The target is a hemerythrin-like domain-containing protein from Chytridiomycetes.

Target sequence: MDPYTNWSATLKSFHDHFRRDLCRLIQEAESLKRKSPKPLLRSTAQYLSYLHTHHTIEDRRIFPFLARKMDVSGFAKDHKQLEKIMEKIEQTCEEEKRKGERCQEEETFDVEGFTKLLKELRDLVFPHMRLEEDLTAPEKMKSLFSPEEMRLMLS

Starting binder: MKKLSFEEIEEAMNQILDEFKEELKEIKKSDEDDEERIFRAMIAFGKAFERFQDLVDRAENAEAREKASELADKIIRAMFDEIEKLV

Co-folded model of the target and the binder:
Amino acid sequence: MDPYTNWSATLKSFHDHFRRDLCRLIQEAESLKRKSPKPLLRSTAQYLSYLHTHHTIEDRRIFPFLARKMDVSGFAKDHKQLEKIMEKIEQTCEEEKRKGERCQEEETFDVEGFTKLLKELRDLVFPHMRLEEDLTAPEKMKSLFSPEEMRLMLS
Amino acid sequence: MKKLSFEEIEEAMNQILDEFKEELKEIKKSDEDDEERIFRAMIAFGKAFERFQDLVDRAENAEAREKASELADKIIRAMFDEIEKLV
């Protein structure tokens, strides 16, 4: 497989994983009913940690490489916007964890509000991932970078 | 290009998965931070992914190709489970 196709397939595989997991989290939230939210909150925190790391790799390793031949400022702006909604969701997970530690049974988990935040994340991150995939498609990358440059980025 | 039976492909794909798991064990032992570990895991994933596609393309017939593609999908999901353990 050439390095341009391999890059594109690898990026899409990671993005498909993130998309599938977020959809699963949304479905879990929508079907929570009277179940404990703790498993959902733990899974969401793990998902966000992994997504943060993915964005950090893009910002620090991938986008600087791409920036040599293309404008990546839109991707970086998207990550800043995404960070805001991700922080809101993380704060909710931490607040609910602290409530559980204090045994505050009178306060209920706002599952509708949490679900709305997850859907806001979906509506921002899915188009962002699609844009990254489209703008780094094999044909575009082949027109900008040599095979050797691609292998150096992936090494 | 040498054509392969599904059984030969299955053995090769499982060996690639084992090599991937060993590479992740070495990544996990490193003093590197989480972002470097995940970046190295992404590179290892891409190398394994390329090898899976080569094996599928070498299937001796359509039945072997279909089975190999299904196995590759299962292994890819397992590989993401392993990557997530790095964080």

No experiments stand behind any of this: the structures and binding outcomes are all computed predictions.

## Mutant 1

It seems that E36->R with F80->Y is very unfavorable to predicted binding, compared with the parent (the best binder so far, here the starting one). The parent's E36 forms a salt bridge with target R61, and its F80 rests against target S13, F14 and H17. The mutant has no reliable pose, but arginine could repel R61, and tyrosine's hydroxyl may not fit.

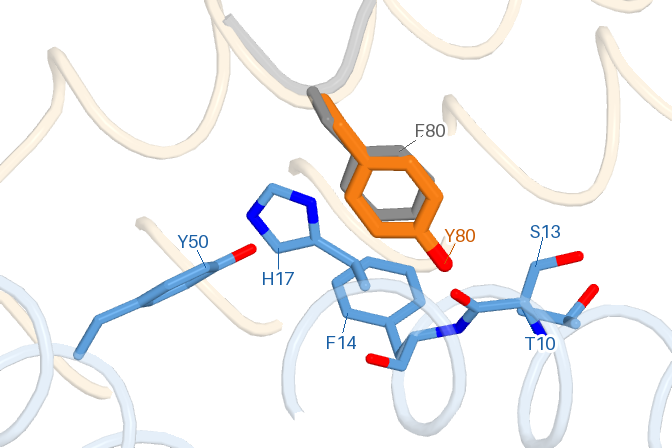
F80->Y overlaid on the parent's pose near target S13, F14 and H17, with the old side chain gray, the new one orange and target residues blue. These views use one predicted model apiece and draw its polar contacts as dashes; a bond that most other predictions lack is treated as absent in the text.

## Mutant 2

The F39->D, E84->G mutant is predicted to lose much of its affinity. Binder F39 lies against target I57 and R61, while E84 hydrogen-bonds to target H17 and touches Y50. No trustworthy complex emerges. Aspartate probably covers I57 poorly, and glycine gives up the side chain while making helix 3 more flexible.

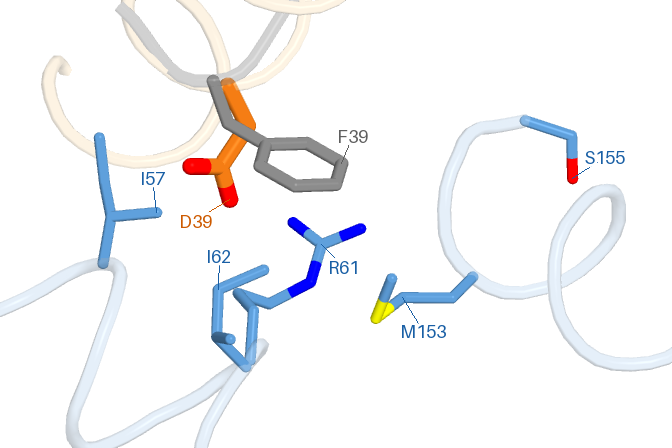
F39->D overlaid on the parent's pose near target I57 and R61.

## Mutant 3

In the computational screen, I38->F with F45->L is predicted to weaken binding sharply. Binder I38 nestles among target Y50, T53 and I57, and F45 meets target S13 and F14. The mutant's placement is uncertain, but since both swaps stay hydrophobic, I suspect shape: too bulky at 38, too small at 45, or both.

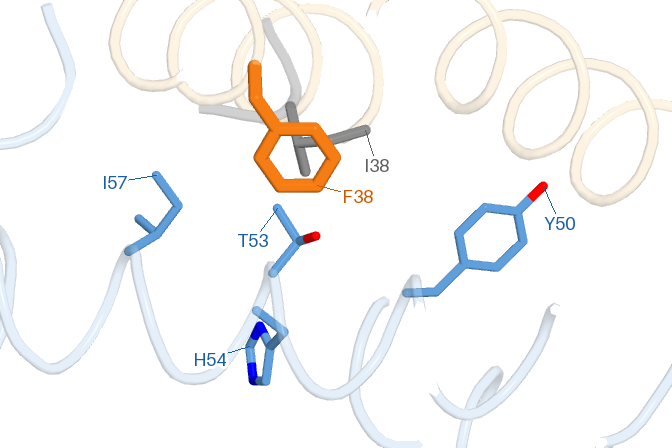
I38->F beside target Y50, T53, H54 and I57.

## Mutant 4

The Q53->M, F80->Y mutant is one to drop, with far weaker predicted binding. The parent's Q53 touches target M1, which methionine could plausibly do too, yet no convincing pose appears. Suspicion falls on the recurring tyrosine beside target F14 and H17, though it is never tested alone.

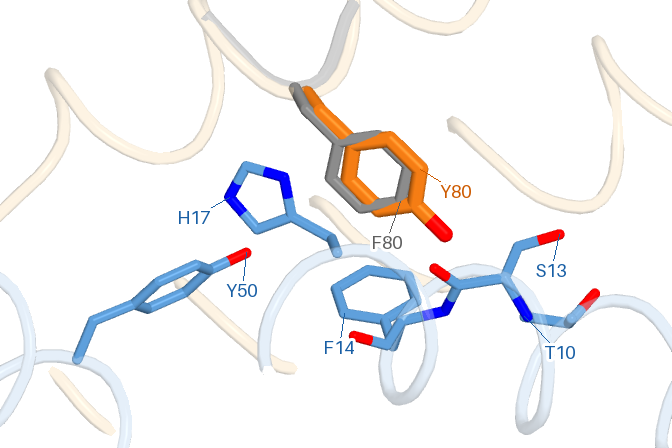
F80->Y overlaid on the parent's pose near target S13, F14 and H17.

## Mutant 5

When E50->M and F80->Y are introduced, the modelled complex is much weaker. Binder E50 hydrogen-bonds to the backbone of target M1, which a methionine side chain is poorly equipped to do. With no dependable pose, that possible cost cannot be separated from the tyrosine's.

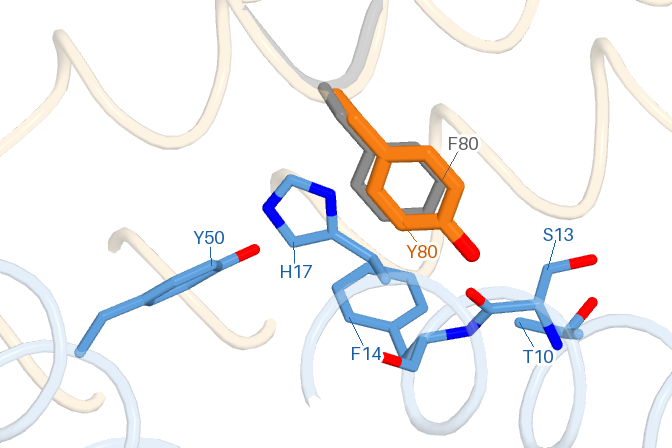
F80->Y set onto the parent's pose among target T10, S13, F14, H17 and Y50.

## Mutant 6

One would expect the F39->E, F80->L mutant to bind far more weakly than the parent. It replaces the binder's rings against target I57 and F14, and its docking is unresolved. Glutamate might pair with target R61, but neither it nor leucine offers phenylalanine's broad, flat face.

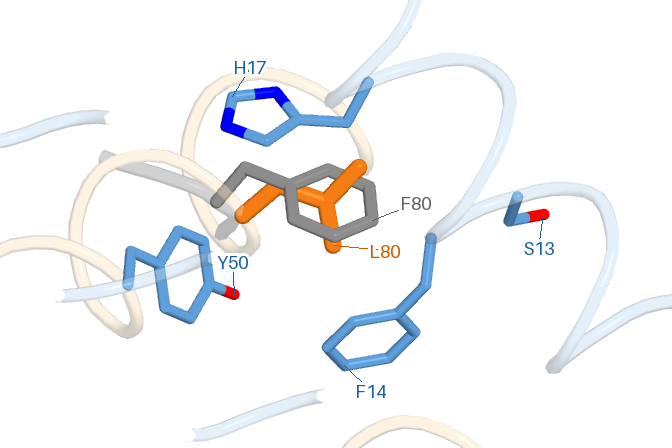
F80->L overlaid on the parent's pose near target S13, F14 and H17.

## Mutant 7

It seems that M42->V with E84->V is unfavorable to predicted binding. Binder M42 reaches target F14, and E84 bonds to target H17. The mutant's pose is doubtful, but valine is shorter than either, cannot make that hydrogen bond, and is less comfortable in a helix.

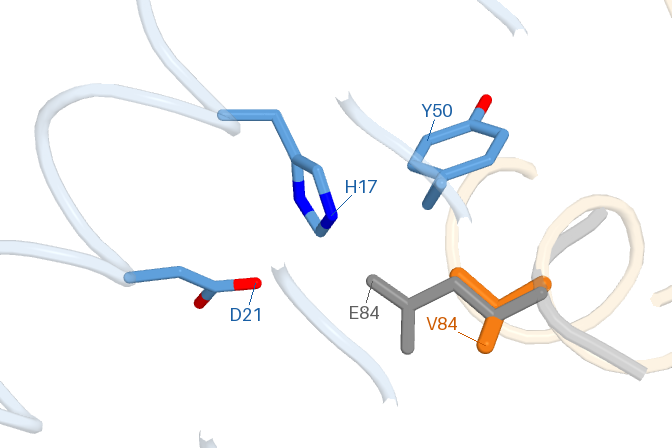
E84->V beside target H17, D21 and Y50.

## Mutant 8

The I38->Q, I83->V mutant is predicted to lose a great deal of affinity. Both of these binder isoleucines lean on target Y50, and no credible pose remains without them. Making one polar and shortening the other plausibly erodes the hydrophobic cover around that ring.

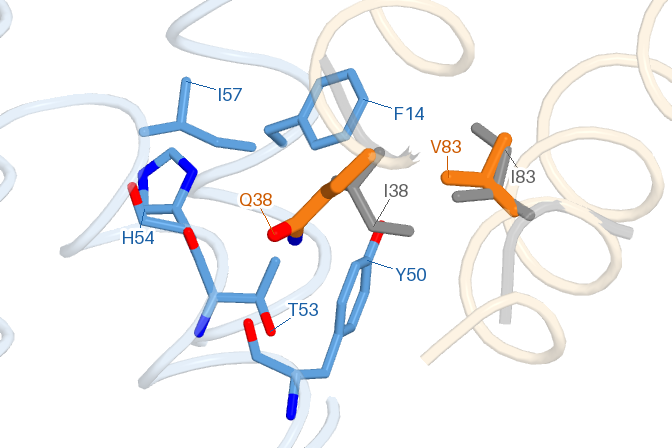
I38->Q and I83->V overlaid on the parent's pose near target F14, Y50, T53 and I57.

## Mutant 9

The screen predicts that I43->F with E50->A weakens binding severely. The parent's I43 touches target L154, and its E50 holds target M1. The mutant cannot be placed reliably. The ring may crowd L154, and alanine cannot keep the side-chain hydrogen bond to M1.

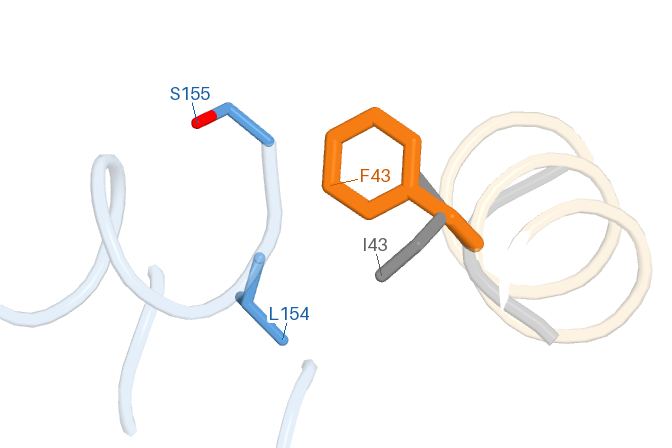
I43->F overlaid on the parent's pose near target L154 and S155.

## Mutant 10

The D33->N, G46->S mutant is a keeper, with far stronger predicted binding. Binder G46 only grazes target N6 and T10, whereas serine hydrogen-bonds to N6 and sits against T10. New contacts also join binder M42 to target L154, F45 to target T10, and V87 to target S49.

Binder position 33, in a loop, has no lasting target contact before or after. A small hydroxyl filling a polar gap is therefore the likelier explanation, though serine is not tested alone. Both mutations carry forward into the new parent.

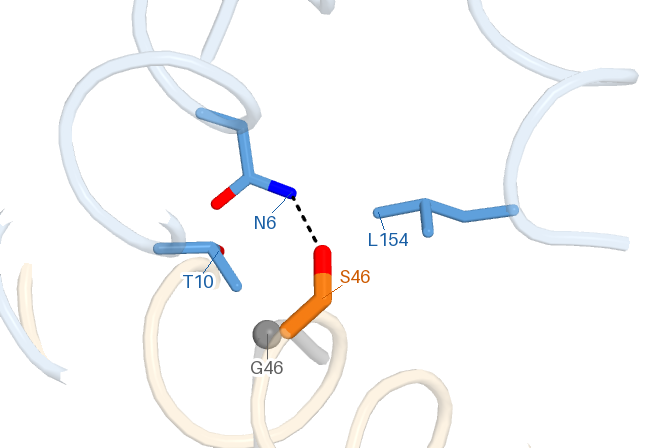
G46->S with target N6, T10 and L154.

## Mutant 11

When I83->M and E84->H are introduced, the predicted complex is much weaker. Binder I83 touches target F14 and Y50, but methionine keeps only F14. H84 retains the bond to target H17 and the Y50 contact, and removes a like-charge approach to target D21. However, binder M42, F49 and V87 lose target L154, M1 and S49 respectively, suggesting a wider shift in fit.

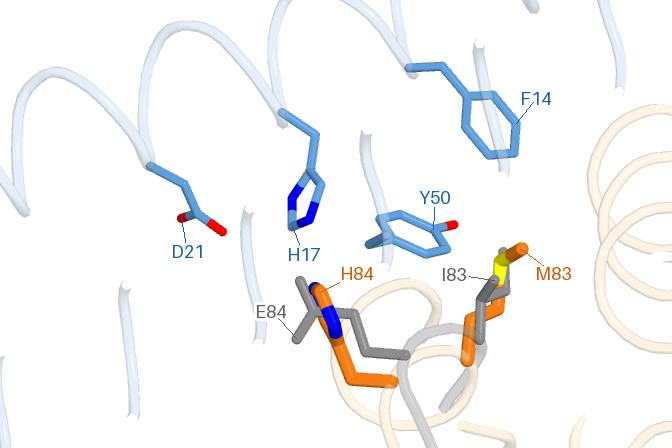
I83->M and E84->H beside target F14, H17, D21 and Y50.

## Mutant 12

One would expect the Q53->E, R77->Q mutant to bind much more weakly than the parent. Binder Q53 touches target M1, and R77 sits against the like-charged target R20. Glutamine should relieve that repulsion, yet no reliable pose results. The contacts do not explain this outcome.

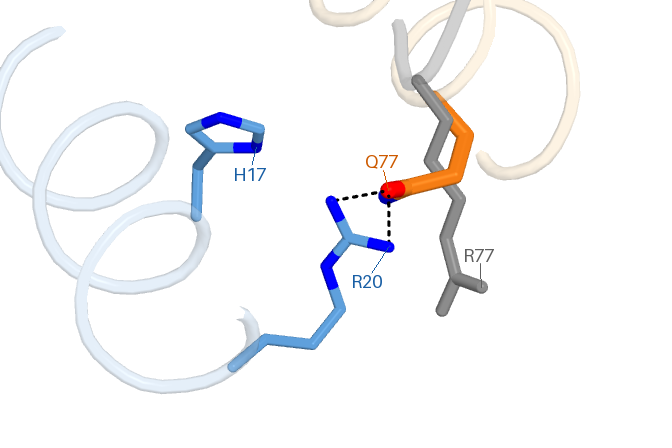
R77->Q beside target H17 and R20.

## Mutant 13

It seems that F39->D with E50->R is highly unfavorable to predicted binding. Binder F39 covers target I57 and R61, and E50 now simply rests on target M1. The pose is again uncertain. Every acid tried at 39 accompanies a large loss, hinting that hydrophobic cover matters more there than pairing with R61.

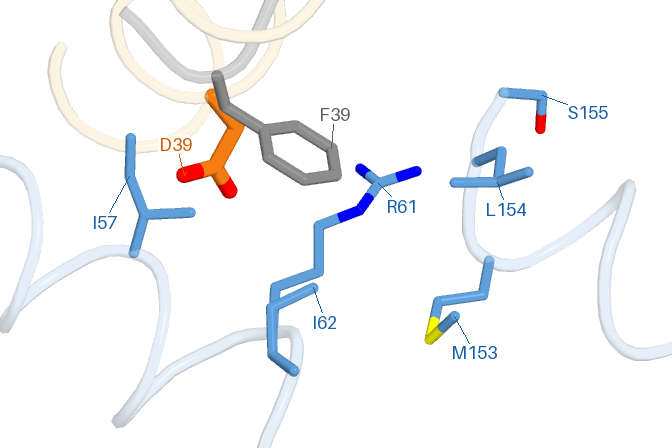
F39->D near target I57, R61 and L154.

## Mutant 14

The M42->D, E50->A mutant is predicted to lose affinity. Binder D42 keeps target F14, adds I57 and hydrogen-bonds to Y50, but gives up methionine's contact with L154. A50 merely brushes target N6, leaving M1 behind. Binder F49 and F80 gain contacts, while I38 loses target I57 and I43 loses target L154 and S155. The new hydrogen bond may not repay burying a charge among hydrophobic residues.

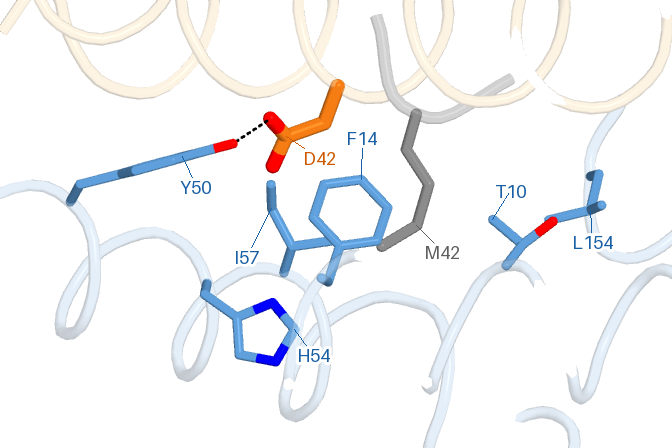
M42->D among target F14, Y50, I57 and L154.

## Mutant 15

In the screen, D34->P with E35->D is predicted to weaken binding. Proline loses the faint touch between binder D34 and target T53, while D35 preserves the target T56 contact and R60 salt bridge. Binder M42 trades target L154 for T10, and I38 loses target Y50. The shorter acid or the rigid proline may nudge helix 2 out of position.

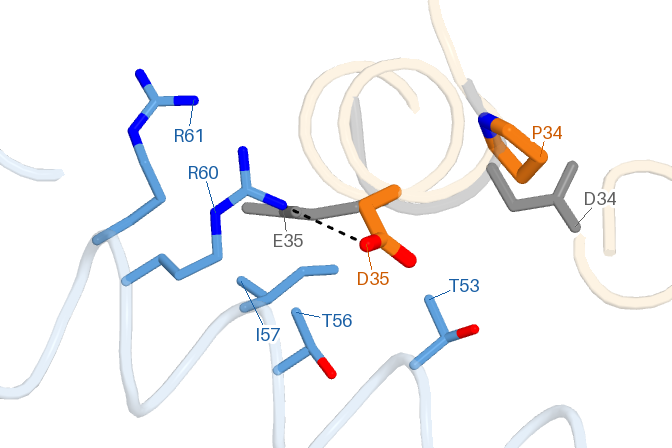
D34->P and E35->D near target T53, T56, R60 and R61.

## Mutant 16

The F49->L, R77->D mutant is a keeper, predicted to bind better. Binder F49 touches target M1 and A9, whereas leucine settles against A9 and T10. At binder position 77, repulsion with target R20 becomes a salt bridge. Charge reversal is an appealing explanation, but the smaller leucine may help too. Both carry forward into the new parent.

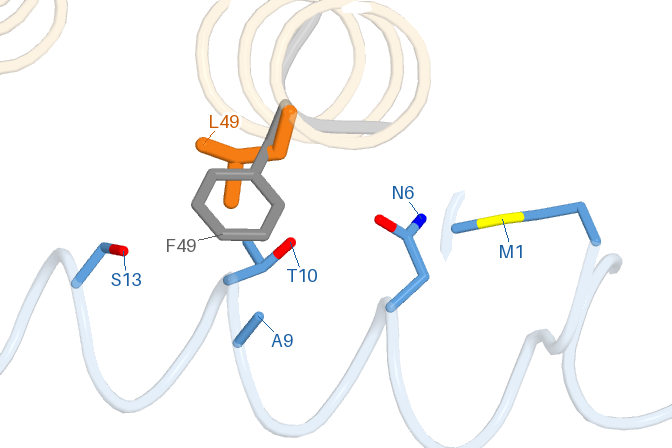
F49->L near target M1, A9 and T10.

## Mutant 17

When E50->R and E84->H are introduced, the modelled complex is far weaker. Binder R50 still touches target M1, and H84 keeps target H17 and Y50. Elsewhere, backbone hydrogen bonds form with target M1 and N6, but binder E35 loses its salt bridge to target R61, M42 loses target L154, and V87 loses target S49. Those last losses also accompany histidine in mutant 11, so it may alter how the binder sits.

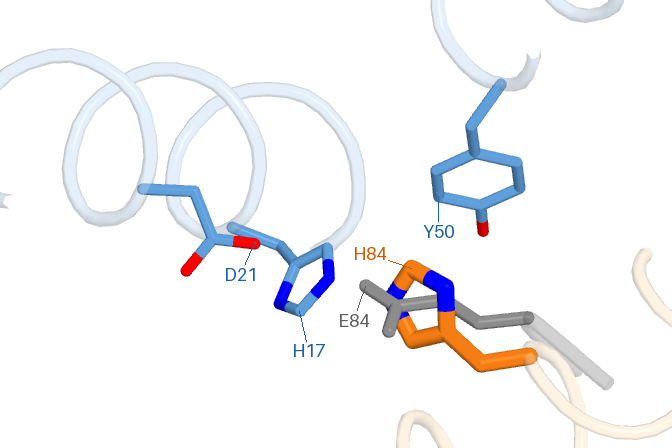
E84->H beside target H17, D21 and Y50.

## What this target wants

The best design is mutant 16, carrying D33->N, G46->S, F49->L and R77->D. It has a confidently modelled interface and far better predicted binding than the start.

Final binder: MKKLSFEEIEEAMNQILDEFKEELKEIKKSDENDEERIFRAMIAFSKALERFQDLVDRAENAEAREKASELADKIIDAMFDEIEKLV

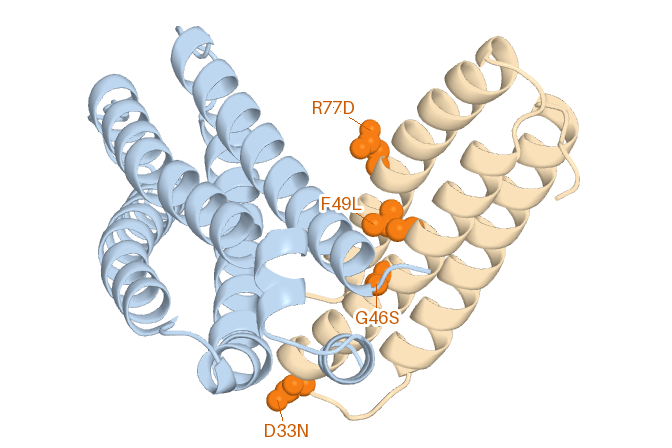
The whole final complex, with the target pale blue, the binder pale orange and side chains changed from the start as orange spheres.

The predictions favor a closely fitted hydrophobic center on binder helices 2 and 3. That means branched I38 and I83 against target Y50, aromatic F39 over target I57, aromatic F45 and F80 at target S13 and F14, and M42 and I43 reaching target L154. Beside this center, they favor a small hydroxyl at binder position 46, which in the final model hydrogen-bonds to both target N6 and T10, and leucine at 49 against target A9 and T10.

Around the rim, they favor acids facing the target's arginines: binder E35 with R60 and R61, E36 with R61, and D77 with R20. Binder E50 at target M1 and E84 at target H17 are worth keeping, despite the nearby target D21, since every mutant replacing either is predicted to bind worse.

The predictions argue against acids at binder positions 39 and 42, tyrosine at 80, histidine at 84, resizing the central hydrophobic residues, and positive charges facing target arginines. Because all mutations come in pairs, each single-position preference remains an inference.